# Antibody Fv designs against SpoVG

The target is the putative septation protein SpoVG from Bacillota.

Target sequence: MEITDVKIRKLDPEGKIKAMISITINNMVAIHDIRVVEGPKGIIVAMPSRRSHTGEYRDIVHPISRELRDKLSKAIKDVYFLASQKKDGQKACDYFTSDSSD

Starting Fv, numbered sequentially along each chain: VH: QVQLVQSGAEVKKPGASVKVSCKAFGYTSTINFDHWVRQAPGQGLEWVGWILKTLDFENYAQKFQGRVTMTRDTSISTAYMELSRLRSDDTAVYYCARSRLDLYALDIWGQGTMVTVSS VL: DIQMTQSPSSVSASVGDRVTIACRASESIGNFLNWYQQRPGKAPQLLIYAASKLQSGVPSRFSGSGSGTDFTLTINSLQPEDFATYYCQQHNLLRATFGGGTKLEIK

Here is the predicted structure of the unmutated complex.
Amino acid sequence: MEITDVKIRKLDPEGKIKAMISITINNMVAIHDIRVVEGPKGIIVAMPSRRSHTGEYRDIVHPISRELRDKLSKAIKDVYFLASQKKDGQKACDYFTSDSSD
Amino acid sequence: QVQLVQSGAEVKKPGASVKVSCKAFGYTSTINFDHWVRQAPGQGLEWVGWILKTLDFENYAQKFQGRVTMTRDTSISTAYMELSRLRSDDTAVYYCARSRLDLYALDIWGQGTMVTVSS
Amino acid sequence: DIQMTQSPSSVSASVGDRVTIACRASESIGNFLNWYQQRPGKAPQLLIYAASKLQSGVPSRFSGSGSGTDFTLTINSLQPEDFATYYCQQHNLLRATFGGGTKLEIK
Repeated sequence: MEITDVKIRKLDPEGKIKAMISITINNMVAIHDIRVVEGPKGIIVAMPSRRSHTGEYRDIVHPISRELRDKLSKAIKDVYFLASQKKDGQKACDYFTSDSSD
Repeated sequence: QVQLVQSGAEVKKPGASVKVSCKAFGYTSTINFDHWVRQAPGQGLEWVGWILKTLDFENYAQKFQGRVTMTRDTSISTAYMELSRLRSDDTAVYYCARSRLDLYALDIWGQGTMVTVSS
Repeated sequence: DIQMTQSPSSVSASVGDRVTIACRASESIGNFLNWYQQRPGKAPQLLIYAASKLQSGVPSRFSGSGSGTDFTLTINSLQPEDFATYYCQQHNLLRATFGGGTKLEIK
């Protein structure tokens, strides 16, 4: 299982929705409208969802294995991190010496 | 199927520059980190840096900052590393290697390019 | 920068032995730790990623363990083709740092 493409559709580090991201898996399936948002414990990756007739939100698509869920979350957060640093004009080397968080 | 093929050996004088190429075959992803790793004779592996051309990101080890430039010509699937102001202690085999966004490991390596710096 | 310390720097062992190689990071790196095998005159090859996961095609006699700062590569029932130099490597988004290597010599 391989992430074969990533596109950053919207980048707004100061907003509630930090980024809108599309990915392609195995050159076969594209997943659009993945959102990077602020959650209670930090940045989270929200899968595309739809509101049901009862008002509940249900994911249209989501990883069903823990391995894929962790890979997708990590990859999308990492792309967001790199893109947000570039938008701020901060040189990548300035962050490498101090950041040991995840 | 996935393969990295590097340019041939180079002999350079101190103060010169060298540009090593690394052509990728069988890549199916646009999201590949092109890494460079060197190994002086009889010594260990030393990471030089990576480039992610698709998103226009790069990262060089501090030791090489200011002397190394990494580029990629996507149209011919070829990565380059240029090292300037060569010294004799830059004599090494230079490897290109690939990592993927969803796998942070160097899973594909080129065959290596010997760069010899001597007067 | 993260420092990766590998020990021992060399080890001699016999075919059939169990060999253990240690790697220590200067700060916690979670499970972002890889192991590579380099046979004489060849490019390195990925052996283990994410501290403990075997790369495709790697024999099951190889295993990795650890997290945080302390990691171990174990070779059970050493074979003649395992004579090589082994490198640990921290690799996450931002950096990729190698240990100093462990040369495994077969008696």

All structures and binding outcomes here are computed predictions that would need confirming by experiment.

1. The variant with heavy-chain D56R and D102S is predicted to bind about as tightly as the starting design, which remains the template. In CDR-H2, D56 forms a salt bridge with target K86, whereas arginine only grazes target D94 and Y95. In CDR-H3, D102 has only marginal contacts, and serine keeps just a faint one with target K71. The pose shifts, and losing the salt bridge carries no evident net cost.

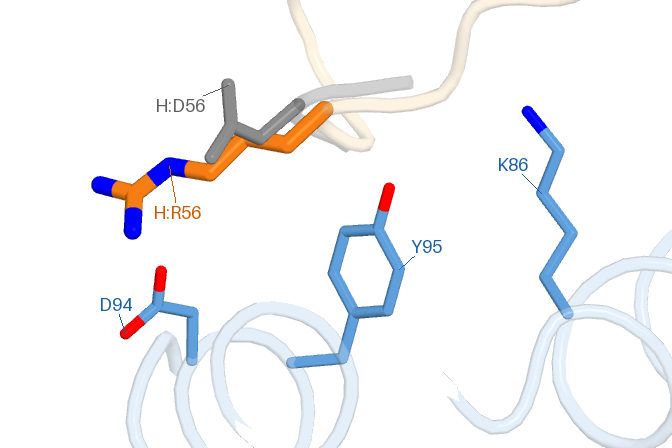
Heavy-chain D56R near target K86, D94 and Y95, with the old side chain gray, the new one orange and target residues blue. Here and below, any dashes link polar atoms that lie close in one sampled model; only those that persist from model to model count as bonds in the text.

2. Think of heavy-chain S29K with light-chain K53R and L94N as a predicted downgrade to binding. In CDR-H1, S29 hydrogen-bonds to the backbone of target I3 and T4. Lysine loses those bonds, and neighboring heavy-chain T28 and T30 lose backbone bonds too. In CDR-L3, asparagine gives up the leucine's packing against target F81 and F96, while light-chain position 53 stays out of contact. Either disrupted site could explain the decline.

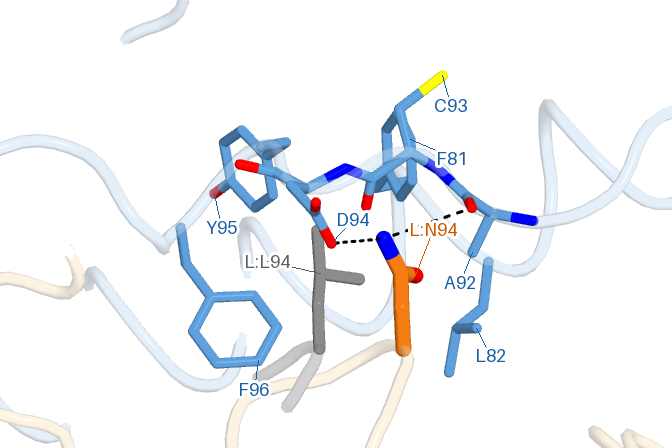
Light-chain L94N with nearby target residues, including F81, L82 and F96.

3. With heavy-chain R100I and L101V plus light-chain L94I, the binder is predicted to underperform the template by a wide margin. Isoleucine at CDR-H3 position 100 removes the salt bridge to target E2, and the shorter V101 keeps target A75 but no longer reaches V79. Light-chain I94 meets target A92 instead of F81 and F96. The pose shifts, and the damage cannot be assigned to one mutation.

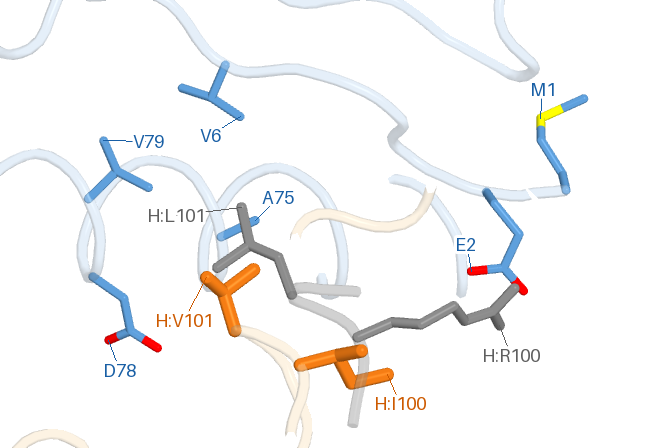
Heavy-chain L101V and R100I with target residues including E2, A75 and V79.

4. The variant with heavy-chain F57M and D102L is predicted to bind more tightly and becomes the template. In CDR-H2, methionine keeps target L82 and K86 and exchanges A83 for Y95. Where D102 made only glancing contact, leucine lies against K71, K74 and A75 on the target helix, plausibly because alanine and the lysine stems offer a nonpolar surface. Heavy-chain F33 also gains target L82, although heavy-chain D56 loses its salt bridge.

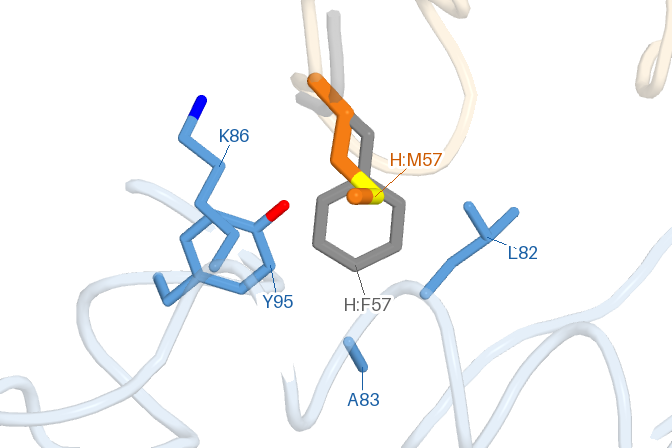
Heavy-chain F57M with target L82, A83, K86 and Y95.

5. Heavy-chain I31L with F33L amounts to a large downgrade in predicted binding. Both sit in CDR-H1. L31 extends the isoleucine's contacts with target I3 and T4 to include D5 and V6, but L33 loses the phenylalanine's contact with target L82, and the pose moves. Removing the ring may outweigh the added strand contacts, though this variant does not separate the two.

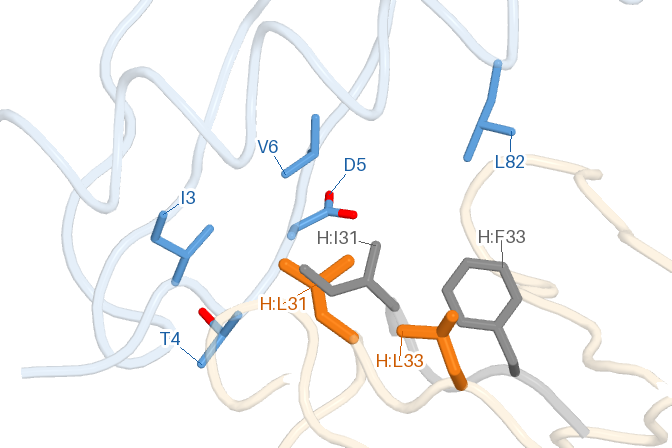
Heavy-chain I31L and F33L with target I3, T4, D5, V6 and L82.

6. Carrying heavy-chain L101N and light-chain L93S, the binder falls far below the template in the predictions. In the template, heavy-chain L101 rests on target A75 and V79, and light-chain L93 on target D78, F81 and L82. The variant has no reliable modelled pose, so its contacts are unknown. Polar side chains probably suit this largely hydrophobic helix face poorly.

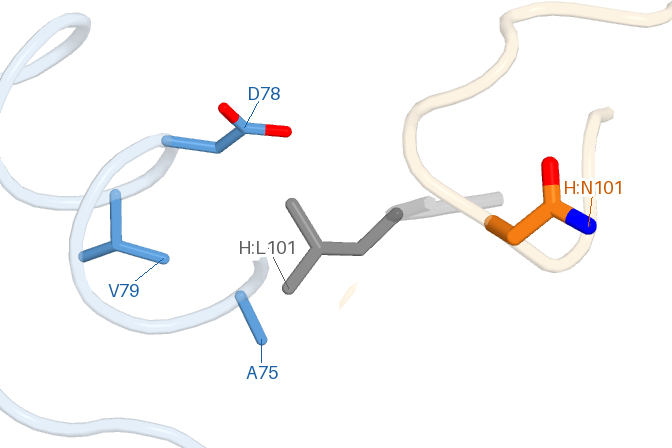
Heavy-chain L101N, overlaid on the template's pose, with target A75, D78 and V79.

7. The modelled complex with heavy-chain F33Q and L102V is less tightly bound than the template's. Glutamine only brushes target L82, against which the ring was packed. Valine keeps target K74 and A75 but loses K71, and neighboring heavy-chain L101 comes away from target A75 and V79. Thinner packing along the helix is a likely cause.

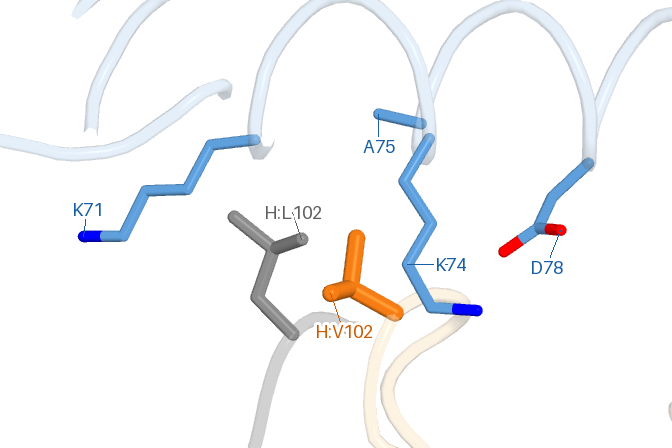
Heavy-chain L102V with target K71, K74, A75 and D78.

8. Think of heavy-chain L52F and T54N as a predicted upgrade, and this variant becomes the template. In CDR-H2, L52 hardly reaches target L82, while the larger phenylalanine packs against it. Asparagine preserves the threonine's hydrogen bond to target D5 and adds one to the V6 backbone. Heavy-chain L55 also gains target A83. The loop appears to fit both helix and strand better, and either mutation may contribute.

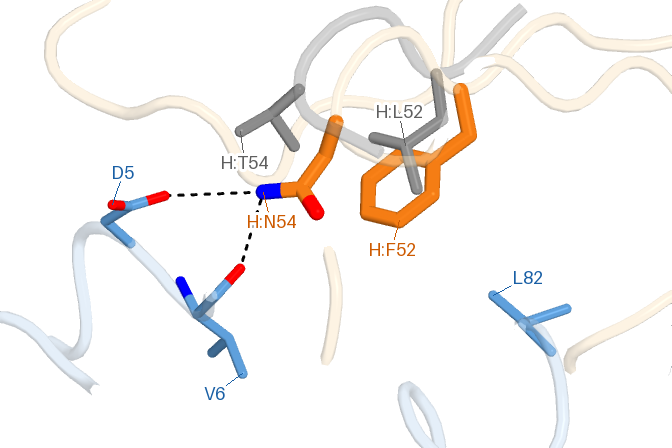
Heavy-chain T54N and L52F with target D5, V6 and L82.

9. With heavy-chain I31Q, R100K and L101Y, the binder is expected to underperform the template greatly. The original residues supply packing against target D5, a salt bridge to E2, and packing against A75 and V79, respectively. The variant cannot be placed with confidence. Tyrosine may be too bulky for the leucine's site, but no contacts are available to confirm that.

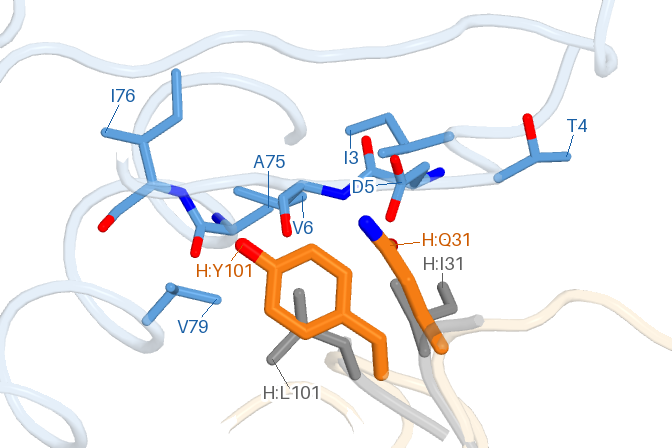
Heavy-chain L101Y and I31Q, overlaid on the template's pose, with target residues including D5, A75 and V79.

10. The variant with heavy-chain F33N and L55P is predicted to bind far less tightly than the template. F33 normally contacts target L82, while L55 covers target V79, L82 and A83 and hydrogen-bonds to K86 through its backbone. No dependable pose emerges. Both mutations remove hydrophobic bulk, and proline may also distort CDR-H2.

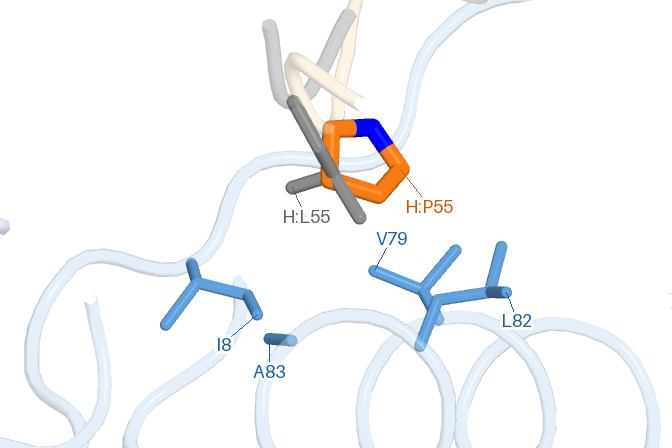
Heavy-chain L55P, overlaid on the template's pose, with target I8, V79, L82 and A83.

11. Heavy-chain S29R, L55D and L102F together are a large computed downgrade. Arginine leaves target T4 and only skims N27. Aspartate abandons the leucine's hydrophobic patch, retaining a faint contact with target K86, and F102 keeps target K71 and A75 while trading K74 for I3. In the shifted pose, heavy-chain K53 gains a salt bridge to target D5, apparently too little to offset the lost packing and broken CDR-H1 hydrogen bonds.

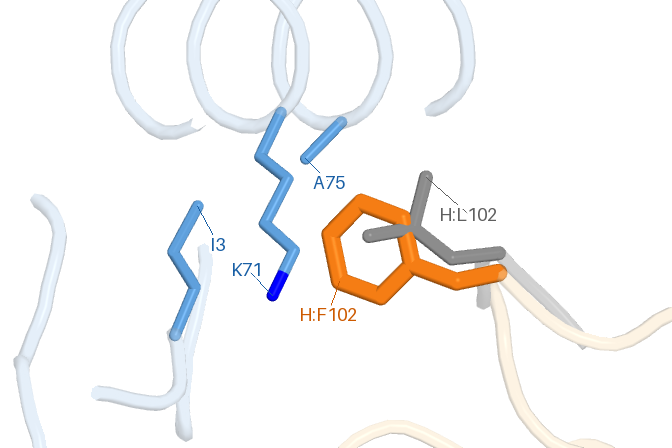
Heavy-chain L102F with target I3, K71 and A75, the template overlaid on the variant's pose.

12. With heavy-chain N54P and Y104K plus light-chain H91M, the binder is predicted to perform like the template, which is retained. Proline loses the hydrogen bonds to target D5 and V6. In CDR-H3, lysine replaces the tyrosine's hydrogen bond to target D78 with a salt bridge, but sits near the like charge of target K74. Light-chain position 91 has no stable contact either way. CDR-H1 picks up strand contacts, so gains and losses may cancel.

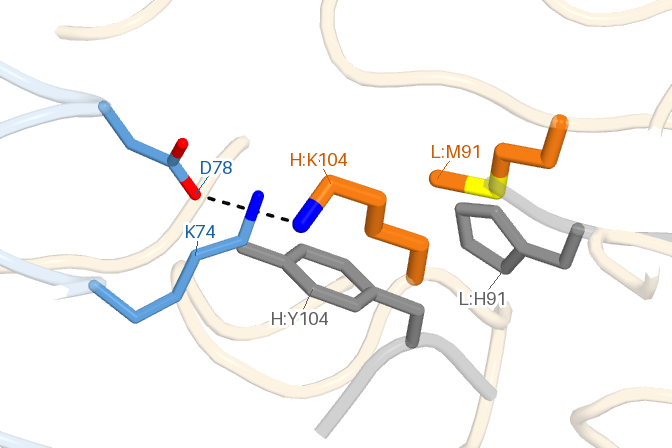
Heavy-chain Y104K and light-chain H91M with target K74 and D78.

13. The modelled complex with heavy-chain I31N and L102E is much less tightly bound than the template's. Asparagine still lies against target D5 and adds hydrogen bonds to the backbone of I3 and V6. Glutamate retains target K71 but loses K74 and A75, forming no salt bridge with either lysine. The new polar groups may cost more to strip of water than their contacts repay.

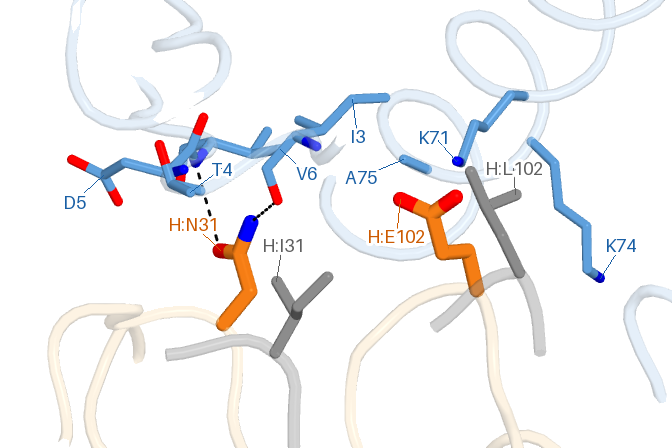
Heavy-chain I31N and L102E with target I3 through V6, K71, K74 and A75.

14. Think of heavy-chain N54K with light-chain L93R and L94W as a large predicted downgrade. K54 turns a hydrogen bond to target D5 into a salt bridge, and R93 forms one with target D78 while losing L82. W94 extends from target F81 to L82, Q85 and F96. Heavy-chain L55 loses target V79, but the interface otherwise looks richer, so the contacts do not explain a drop this size.

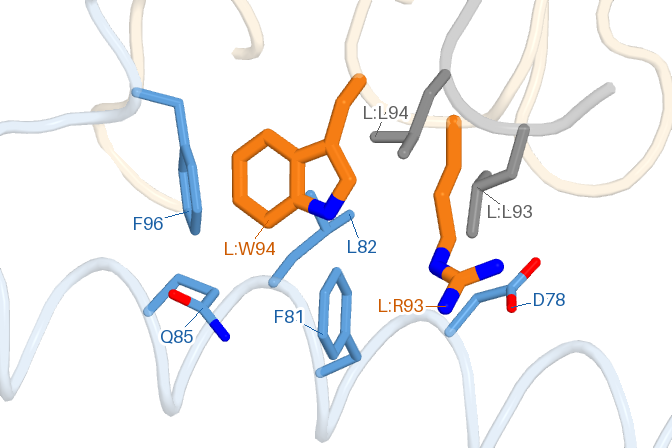
Light-chain L93R and L94W with target D78, F81, L82, Q85 and F96.

15. Carrying heavy-chain I31E and F52Y, the binder underperforms the template in the predictions. Glutamate keeps the contact with target D5 and bonds to the V6 backbone, but puts a negative charge beside that of D5. Tyrosine meets target L82 as phenylalanine does. Charge repulsion may contribute, as may the lost packing of heavy-chain L55 and M57 against target V79 and K86, respectively.

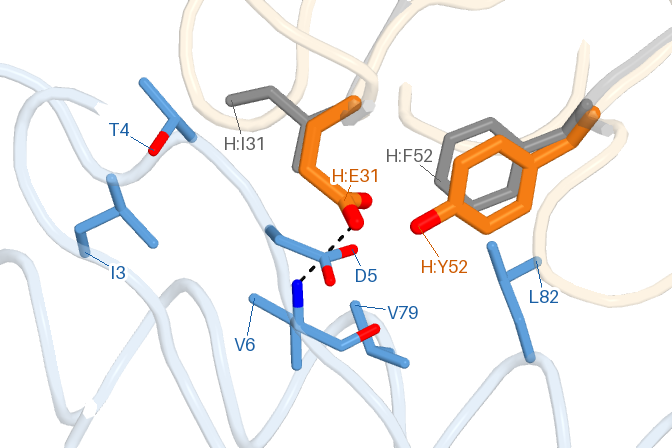
Heavy-chain I31E and F52Y with target residues including D5, V6 and L82, the template overlaid on the variant's pose.

16. The variant with heavy-chain S29V and light-chain L94I is predicted to bind less tightly than the template. Locally little changes: valine still touches target T4, and isoleucine keeps target F81 and adds A92. However, heavy-chain T28 and T30 lose hydrogen bonds to target N27, T4 and D5, suggesting that CDR-H1 sits less well along the strand.

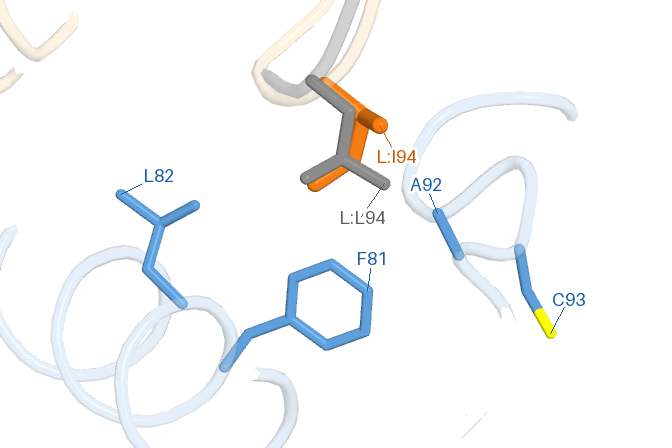
Light-chain L94I with target F81, L82, A92 and C93, the template overlaid on the variant's pose.

17. Heavy-chain F52V, L55W and L101V add up to a large downgrade in computed binding. V52 no longer reaches target L82, W55 keeps only target V79 of the leucine's partners, and V101 loses target V79 and scarcely meets A75. The pose shifts. All the replacements are hydrophobic, which suggests that the helix face also demands particular sizes and shapes.

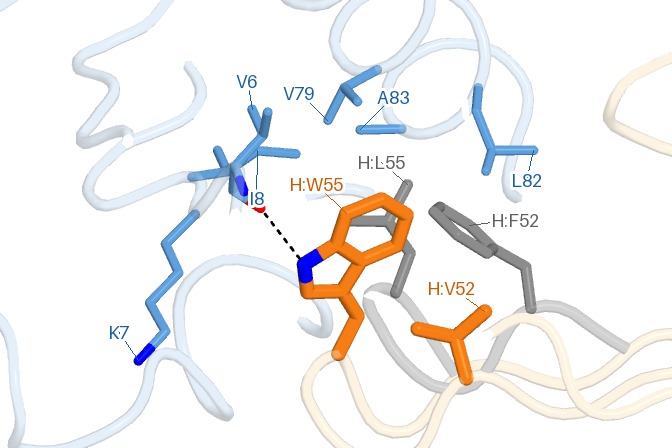
Heavy-chain L55W and F52V with target residues including V6, V79, L82 and A83.

18. With heavy-chain I31L plus light-chain I29V and L33F, the binder is predicted to outperform the template and replaces it. Whereas I31 packs only against target D5, leucine spans I3, T4, D5 and V6. Heavy-chain T28 gains a hydrogen bond to target E2 as heavy-chain R100 loses its salt bridge there. Neither CDR-L1 position contacts the target steadily before or after, though both could act indirectly. The contrast with variant 5 casts suspicion on heavy-chain F33L in that pairing, although the templates differ.

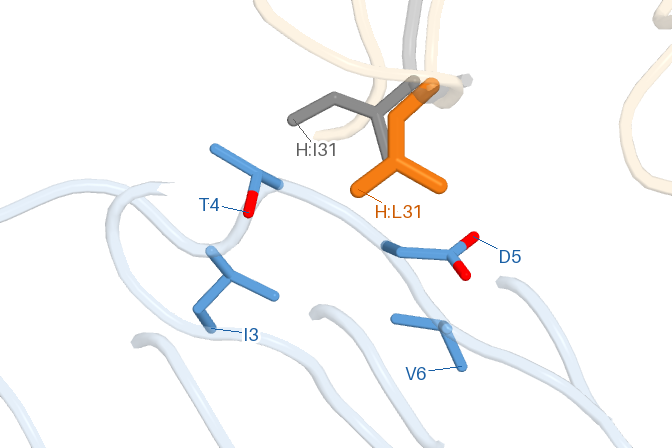
Heavy-chain I31L with target I3, T4, D5 and V6.

Variant 18 is the best design overall and is predicted to bind far better than the start, with a confidently modelled interface. It carries heavy-chain I31L, L52F, T54N, F57M and D102L, and light-chain I29V and L33F.

Final Fv: VH: QVQLVQSGAEVKKPGASVKVSCKAFGYTSTLNFDHWVRQAPGQGLEWVGWIFKNLDMENYAQKFQGRVTMTRDTSISTAYMELSRLRSDDTAVYYCARSRLLLYALDIWGQGTMVTVSS VL: DIQMTQSPSSVSASVGDRVTIACRASESVGNFFNWYQQRPGKAPQLLIYAASKLQSGVPSRFSGSGSGTDFTLTINSLQPEDFATYYCQQHNLLRATFGGGTKLEIK

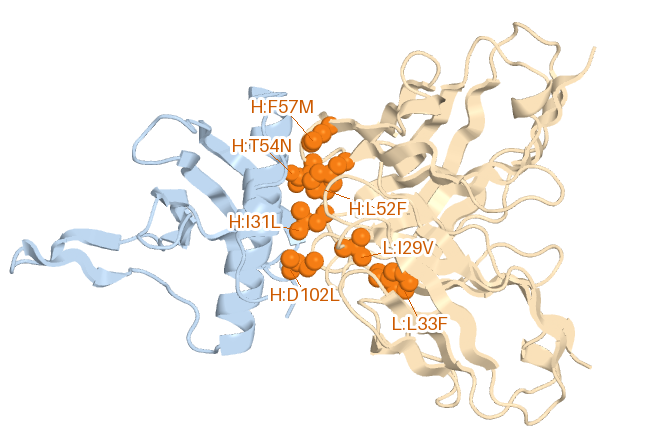
The final complex, with the target pale blue, the binder pale orange and side chains that differ from the start as orange spheres.

The predictions favor a binder that holds the target's N-terminal strand and its helix face together, although mutations came in groups and individual preferences remain inferences. Along target I3 to V6, they favor small hydroxyl side chains at heavy-chain S29 and T30, with T30 hydrogen-bonded to the target backbone, and leucine at heavy-chain 31. Heavy-chain N54 adds bonds here but appears replaceable in some combinations.

On the helix, the predictions favor well-fitted hydrophobic residues: heavy-chain F33, F52 and M57 around target L82, heavy-chain L55 and L101 around target V79, and heavy-chain L102 against target K71, K74 and A75. Light-chain L93 and L94 cover target F81, and heavy-chain Y104 gives target D78 a polar partner.

They disfavor removing the ring at heavy-chain 33, resizing or adding polarity to the helix-facing leucines, placing polar residues at heavy-chain 31, and disturbing the CDR-H1 backbone bonds. Salt bridges are a poor guide to predicted affinity: variants that add them bring no improvement, while some improved templates give one up.